The target is an acetyltransferase from Halogeometricum borinquense, or possibly one domain of it.

Target sequence: MSVRRARPGEYETLSRLQSFLAEPAPDLLAAADVVGTVFVSTAHRNRPVGYLLAVASDDGCHVAELVVHPEYRRTGRARDLLEALFDERPAESAVTVTVAAGNDAARSLYESVGFEESDCRPGYFDNDDAVVYRRTVE

Starting nanobody binder, numbered sequentially along the chain: EVQLVESGGGLVQAGGSLGLSCSASGLIFLLTMMGWYRQAPGKQREFVARIHSYGSTKYADTVKGRFTISRDNAKNTVYLQMNSLKPEDTAVYYCSSETFFLREYWGQGTLVTVSS

Structure prediction before any mutation:
């Protein structure tokens, strides 16, 4: 299994991965042990090469950040991170994620793992609408 | 529990300035779009300004160039600096928070009175 919970002391590595996000939230990652759950995708010698940060929501949880190092993309790691989150969630709980309307690659990924579009917030991002995706865990 | 608390309202002469702040409790602030709305007596509540968790801003046309919204994530606080105030800016100002995964929250409001 190349996916596990993040370990204490990995913050610096996760912070470097965060820099690949268009809209990083450094304060959120720094508080991740208190505010949420972090899964990592690991490569050679157990090195994190991607992560998923989820926080509590009214109906379950929200994926606040999902990133895979560019050199490790298109290897199924983002899917594996999402599946690890789903496996830990209670049946009937919801998982949500927000994406820019023009981010076709991310939207395709979310749809492929069972998310469905549930809401749209025009102008939420500076240059784009936000699309909210939702999945109910079986 | 999420709690929003506004402060800084008061009486000010037309042409003057006033700064409002809103302290947020709970873990909502880091992912939250924060906003200011206002309601004058006998009128519907109207949008004033909003600021996204990553800092982008939007303003109502009636306040552009006069009001500035900002946030301090370390203090879980959003601010509204109001300059060149007019009597028609008199209202109760409400702080709000919005996400896609938590319900919308509102403060109790703080009164701003602009005398002519």
């Amino acid at each position: 299994m190349s996916v596990r919970r993040a370990r204490p002391g990995e913050y610096e590595t996760l912070s470097r991965l965060q820099s690949f996000l268009a809209e990083p939230a450094p304060d959120l990652l720094a508080a991740a042990d208190v505010v949420g759950t972090v899964f990592v995708s690991t490569a050679h010698r157990n090195r994190p090469v991607g992560y998923l940060l989820a926080v509590a929501s009214d109906d379950g949880c929200h994926v606040a950040e999902l990133v895979v190092h560019p050199e490790y993309r298109r290897t199924g790691r983002a899917r594996d991170l999402l599946e690890a989150l789903f496996d830990e969630r209670p049946a009937e709980s919801a998982v949500t994620v927000t994406v820019a309307a023009g981010n076709d690659a991310a939207r395709s990924l979310y749809e492929s793992v069972g998310f469905e579009e549930s809401d749209c917030r025009p102008g939420y991002f500076d240059n784009d609408d936000a699309v909210v995706y939702r999945r109910t865990v079986e | 529990e999420v709690q929003l608390v506004e402060s800084g309202g008061g009486l000010v002469q037309a042409g003057g300035s006033l700064g409002l702040s809103c302290s947020a409790s709970g873990l909502i602030f880091l992912l939250t779009m924060m906003g200011w709305y206002r309601q004058a007596p006998g009128k519907q509540r109207e949008f004033v300004a909003r600021i996204h968790s990553y800092g982008s801003t939007k303003y109502a046309d009636t306040v552009k160039g006069r009001f500035t919204i900002s946030r301090d994530n370390a203090k879980n606080t959003v601010y509204l600096q109001m300059n060149s105030l007019k009597p028609e800016d008199t209202a109760v100002y409400y702080c709000s928070s919005e996400t896609f995964f938590l319900r919308e929250y509102w403060g109790q409001g703080t009164l701003v009175t602009v005398s002519s």

All structures and binding outcomes below are computed predictions, not experimental measurements.

## Round 1: Leu30Phe

The binder's Leu30, in CDR1, rests against the target's helical residues Asp27 and Leu28. The computed result for Leu30Phe is weaker binding than the starting design. No reliable pose emerges, and the ring may be too bulky for this spot.

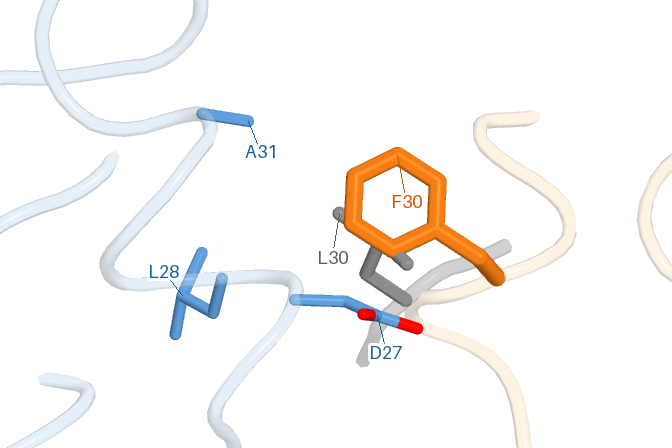
Leu30Phe near target Asp27, Leu28 and Ala31, with the old side chain gray, the new one orange and target residues blue. Only one of the repeated predictions is pictured each time, with dashes for its possible hydrogen bonds; the text goes by what most predictions agree on, which may be fewer bonds.

## Round 2: His52Tyr

The binder's His52, in CDR2, packs against Tyr124 in a target loop. His52Tyr likely makes the nanobody a looser binder. The complex cannot be placed with confidence, but histidine's compact, polar ring may fit where a longer one does not.

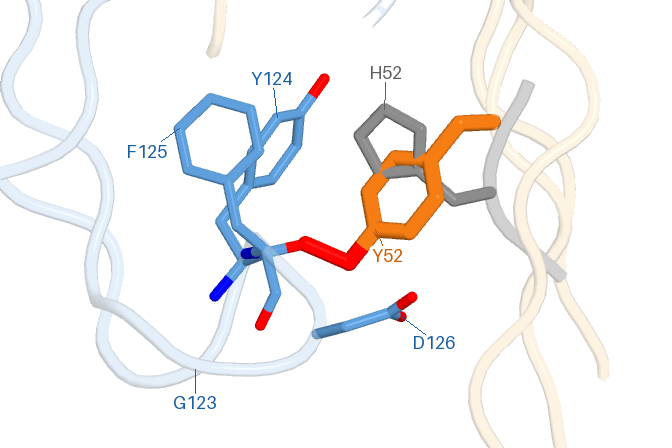
His52Tyr beside the target loop from Gly123 to Asp126.

## Round 3: Ser56Leu

Ser56 in CDR2 hydrogen-bonds to the target's Asp126. The binder bearing Ser56Leu is predicted to stick less well than the starting design. Its pose is uncertain, though leucine has no hydroxyl to offer the carboxylate, which plausibly contributes.

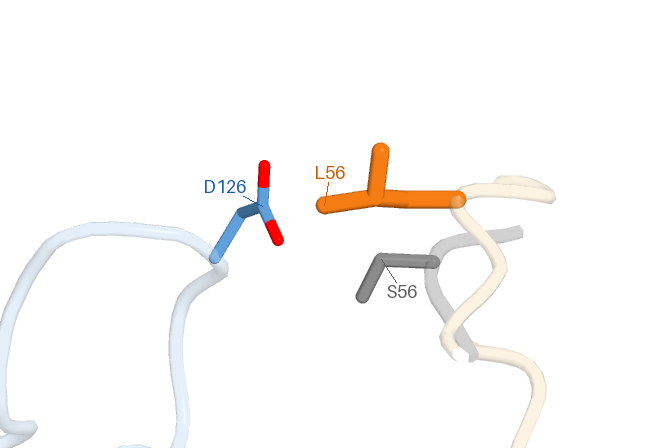
Ser56Leu next to target Asp126.

## Round 4: Tyr54Trp

Tyr54 in CDR2 lies against the target's Glu23 and Phe125. If the binder takes on Tyr54Trp, its engagement will likely be greatly enhanced, and the mutation is carried forward.

Tryptophan hydrogen-bonds to Glu23 and covers the target loop from Glu23 to Ala25, probably helped by its broad ring and NH donor. The pose also shifts. Binder Arg50 bonds to the backbone of target Tyr124 and binder Phe100 reaches target Leu28 and Val55, while the binder's Leu30 and Leu31 lose contact with target Leu28.

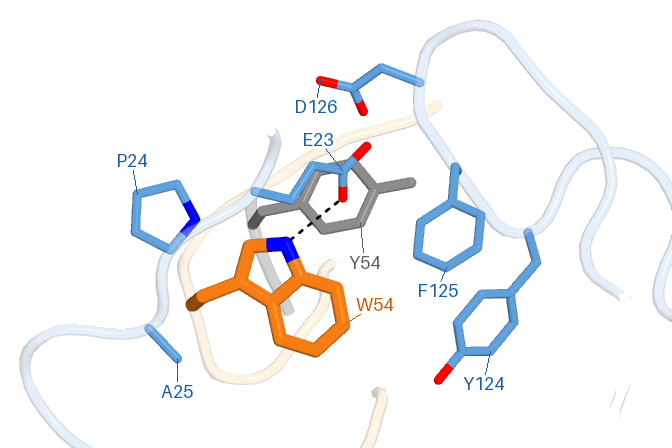
Tyr54Trp amid target Glu23 to Ala25 and Tyr124 to Asp126.

## Round 5: His52Met

The binder's His52 now both packs against target Tyr124 and hydrogen-bonds to its backbone. Of the best design so far and the His52Met variant, the former is predicted to bind far better. The variant yields no dependable pose. Methionine cannot reproduce histidine's ring or its hydrogen bonding, and either could matter.

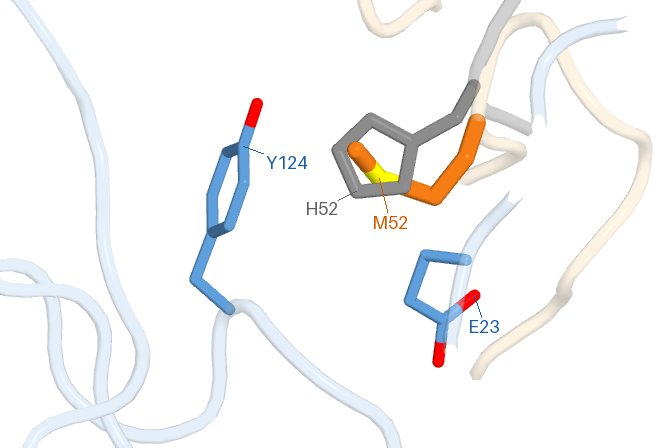
His52Met with target Glu23 and Tyr124.

## Round 6: Phe100Trp

Phe100 in CDR3 sits against the target's Leu28, Val55 and His62. Phe100Trp gives much weaker computed binding. The indole contacts Val55, Ser57 and His62 but not Leu28, and the residue's backbone bonds to target Thr98. CDR1 regains some packing, yet binder Arg50 and Trp54 lose their hydrogen bonds to Tyr124 and Glu23. The larger ring seems to unsettle the wider interface.

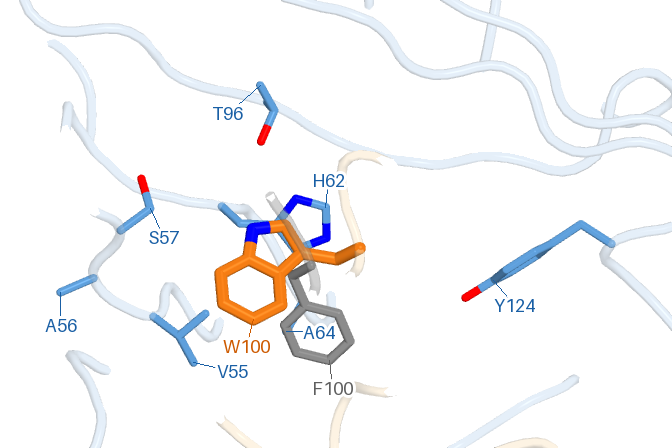
Phe100Trp near target Val55, Ser57, His62 and Ala64.

## Round 7: Phe100Asp

Phe100Asp puts a carboxylate in place of the same ring, which touches target Leu28, Val55 and His62. It likely makes the nanobody a far looser binder. Aspartate hydrogen-bonds to target His62 and Tyr124, and through its backbone to Thr98, but leaves Leu28 and Val55. Binder Trp54 also slips off Pro24 and Ala25. Polar bonds apparently cannot replace a well-fitted hydrophobic ring here.

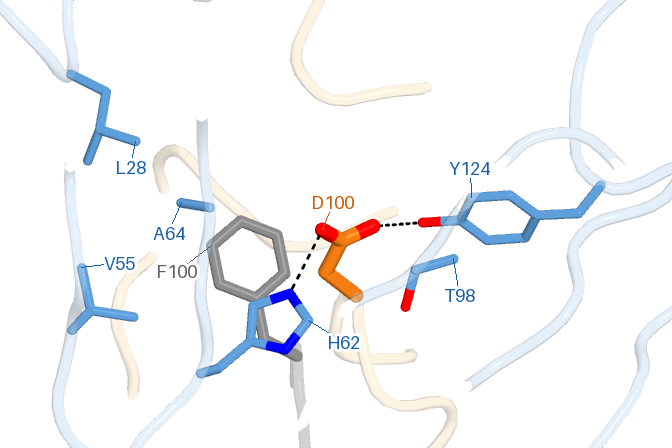
Phe100Asp among target Leu28, Val55, His62, Thr98 and Tyr124.

## Round 8: Phe101Thr

Phe101 in CDR3 spreads over the target's Ser57 and Asp59 to His62, where two strands meet in a turn. The binder bearing Phe101Thr is expected to stick less well than the best design so far. Threonine packs only against target Thr96, and the pose moves, bringing CDR1 closer while binder Trp54 leaves Pro24 and Ala25. Threonine is probably too small to cover the turn.

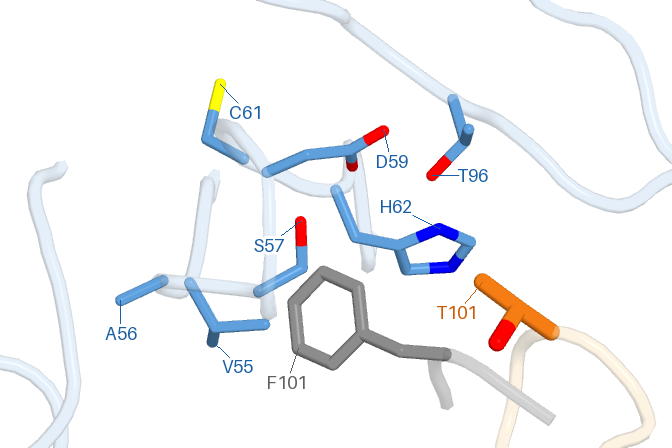
Phe101Thr near target Ser57, Asp59, Cys61, His62 and Thr96.

## Round 9: Leu31Met

Leu31 in CDR1 contacts Val55 on a target strand. If the binder takes on Leu31Met, its engagement will likely be severely impaired. The prediction settles on no trustworthy arrangement, so the cause is unclear, although a longer side chain may lack room.

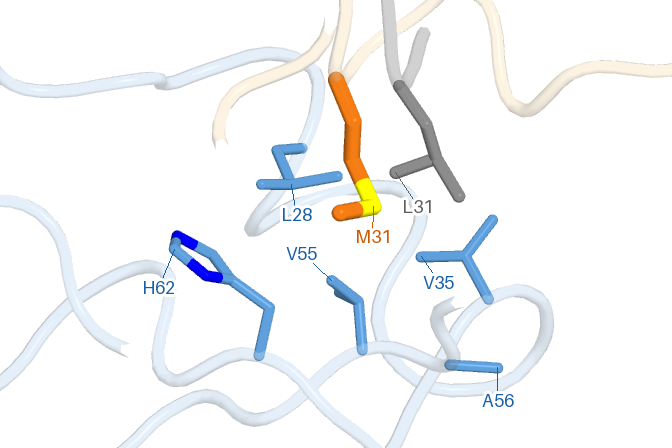
Leu31Met with target Leu28, Val35, Val55 and His62.

## Round 10: His52Ile

His52Ile replaces the CDR2 ring that lies against target Tyr124 and bonds to its backbone. Between this variant and the best design so far, the variant is predicted to bind far less well. Its placement is unresolved. As with tyrosine and methionine, the likely problem is losing histidine's particular shape and polarity.

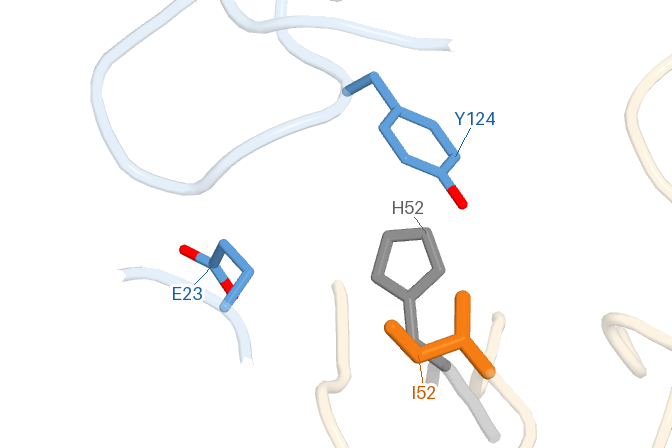
His52Ile alongside target Glu23 and Tyr124.

## Round 11: Ser56Thr

Ser56Thr adds a methyl group to the binder's hydrogen-bond partner for target Asp126. Computed binding is weaker. Although threonine keeps a hydroxyl, it only grazes Glu23 and Asp126, and the bond is gone. Together with the leucine result, this suggests that the site needs a small, unhindered donor.

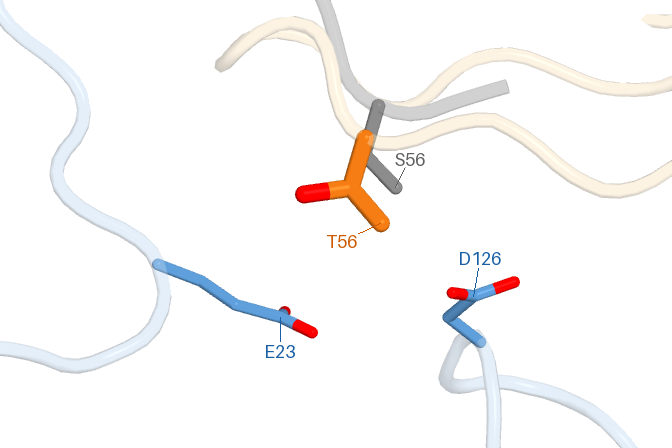
Ser56Thr near target Glu23 and Asp126.

## Round 12: Leu31Ala

Leu31Ala shortens the CDR1 side chain that meets target Val55. It likely makes the nanobody a tighter binder, and it is kept alongside Tyr54Trp. Alanine scarcely reaches Val55, but binder Ile28 now packs against target Val35, Leu30 returns to target Asp27, and Lys58 bonds to the backbone of target Phe125. Less bulk may let neighboring residues settle, consistent with methionine's poor showing.

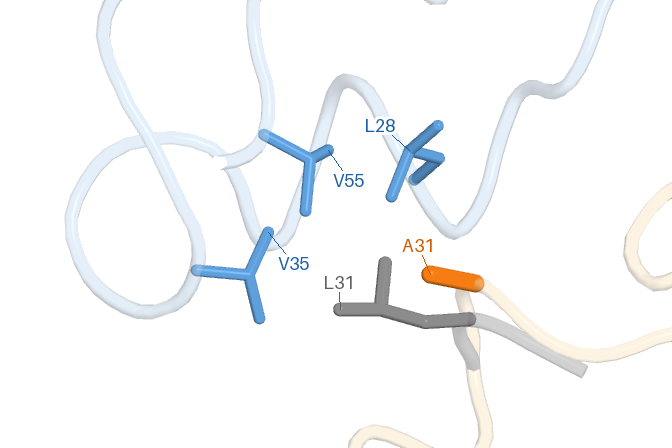
Leu31Ala with target Leu28, Val35 and Val55.

## Round 13: Trp54Arg

The binder's Trp54 hydrogen-bonds to target Glu23 and packs against Glu23 to Ala25 and Phe125. The binder bearing Trp54Arg is predicted to stick far less well than the best design so far. No convincing pose is found. Arginine could in principle pair with Glu23, so the result suggests that a broad aromatic surface matters more than opposite charge.

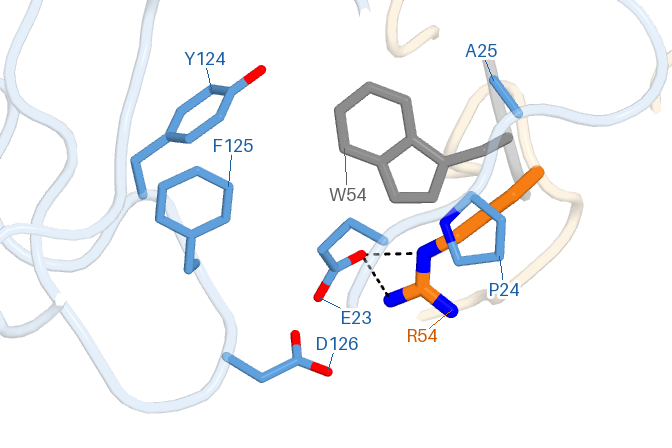
Trp54Arg amid target Glu23 to Ala25 and Tyr124 to Asp126.

## Round 14: Leu30Val

Leu30 in CDR1 again rests on the target's Asp27 and Leu28. If the binder takes on Leu30Val, its engagement will likely be enhanced, and this mutation is also retained. Valine keeps both contacts, while binder Trp54 gains target Tyr124 and binder Phe100 gains target Ala64. A shorter side chain may allow closer seating, which would also fit the earlier result with phenylalanine.

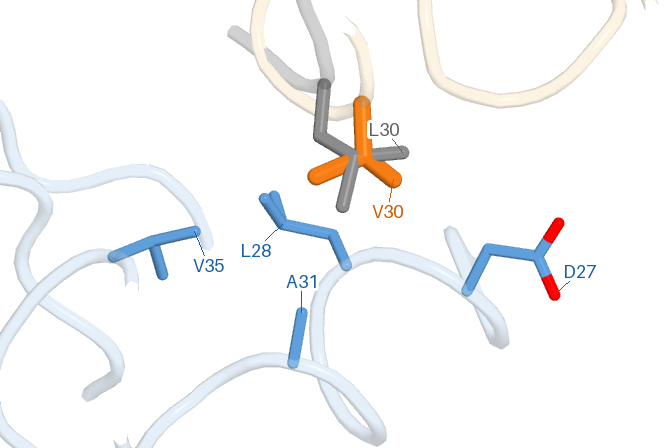
Leu30Val beside target Asp27, Leu28, Ala31 and Val35.

## Round 15: His52Met

His52Met is tried again, now with both CDR1 mutations present and histidine still packing and bonding at target Tyr124. Of the variant and the best design so far, the latter is the better predicted binder. This time methionine is modelled against Tyr124, without the backbone hydrogen bond. Packing alone appears insufficient.

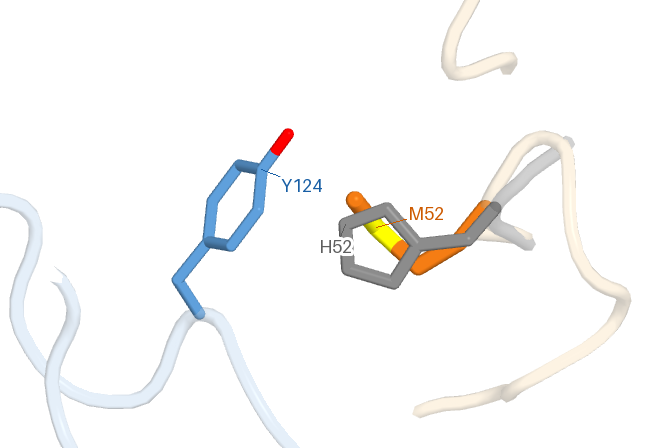
His52Met next to target Tyr124.

## Round 16: Lys58Leu

Lys58 in CDR2 now hydrogen-bonds to the backbone of target Gly123. For Lys58Leu, the computation gives weaker binding. Leucine makes only glancing contact with Gly123, although binder Arg50 picks up a bond there and binder Phe101 reaches target Val55. Lysine's long reach and terminal amine probably suit this backbone better.

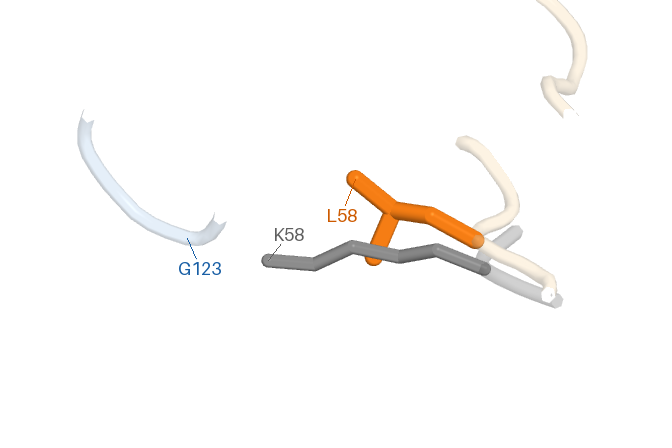
Lys58Leu near target Gly123.

## Round 17: Leu102Phe

Leu102 in CDR3 only brushes the target's Asp119 and Arg121. Leu102Phe likely makes the nanobody a tighter binder, and it joins the retained mutations. The ring packs against target Arg121, Tyr124 and Val132. It seems to fill space that leucine left unused, offering a flat face to arginine and tyrosine and a nonpolar surface to valine.

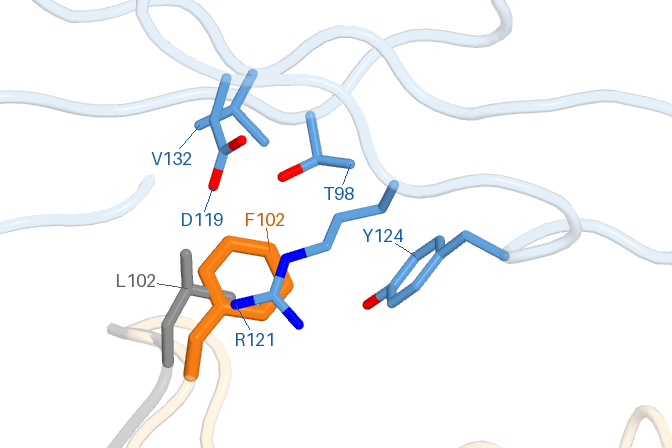
Leu102Phe among target Asp119, Arg121, Tyr124 and Val132.

## Round 18: Arg50Tyr

Arg50 in CDR2 hydrogen-bonds to the backbone of target Tyr124 and forms a salt bridge with Asp126. The binder bearing Arg50Tyr is expected to stick less well than the best design so far. Tyrosine just skims Gly123 and Tyr124 and makes neither interaction, probably because it lacks arginine's charge and multiple donors.

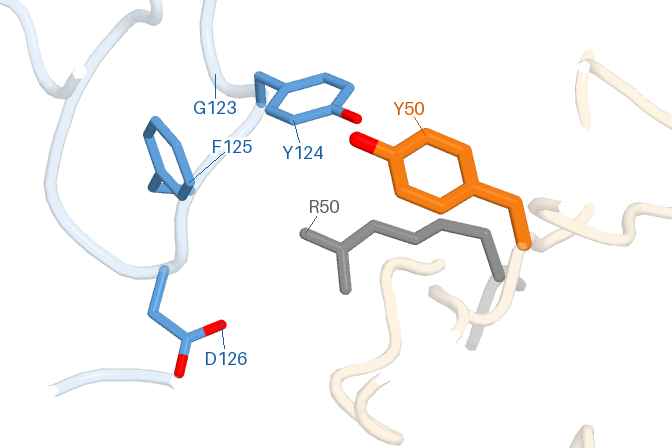
Arg50Tyr beside the target loop from Gly123 to Asp126.

## Final design and target preferences

The best design overall comes from round 17 and carries Leu30Val, Leu31Ala, Tyr54Trp and Leu102Phe. It is predicted to bind far better than the starting design, with a confidently modelled interface.

Final sequence: EVQLVESGGGLVQAGGSLGLSCSASGLIFVATMMGWYRQAPGKQREFVARIHSWGSTKYADTVKGRFTISRDNAKNTVYLQMNSLKPEDTAVYYCSSETFFFREYWGQGTLVTVSS

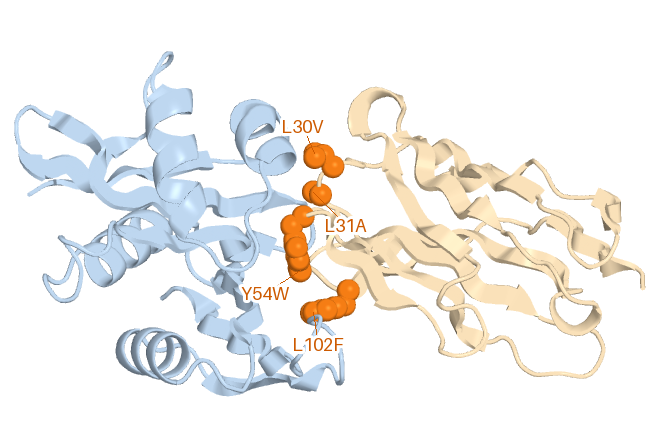
The final complex, with the target pale blue, the binder pale orange and side chains that differ from the start as orange spheres.

The predictions favor polar CDR2 partners for the target loop from Gly123 to Asp126: Arg50 for Asp126 and the Tyr124 backbone, His52 for Tyr124, Ser56 for Asp126, and Lys58 for the Gly123 backbone. Binder Glu98 and Arg103 also form salt bridges with target Arg121 and Asp59, and framework Asn73 bonds to target Asp27, though none of these was varied.

Aromatic side chains are favored for most of the packing. The binder's Trp54 spans target Glu23, Ala25, Tyr124 and Phe125, while Phe100 lies on Leu28, Val55, His62 and Ala64. Binder Phe101 covers the Asp59 to His62 turn, and Phe102 meets Arg121, Tyr124 and Val132. In CDR1, small nonpolar residues, Val30 and Ala31, are preferred near the target's Asp27, Leu28 and Val55.

The predictions argue against adding bulk at binder positions 30, 31, 56 or 100, placing a charge at 54 or 100, shrinking Phe101, or giving up the CDR2 side chains that hydrogen-bond to the target's Tyr124 loop.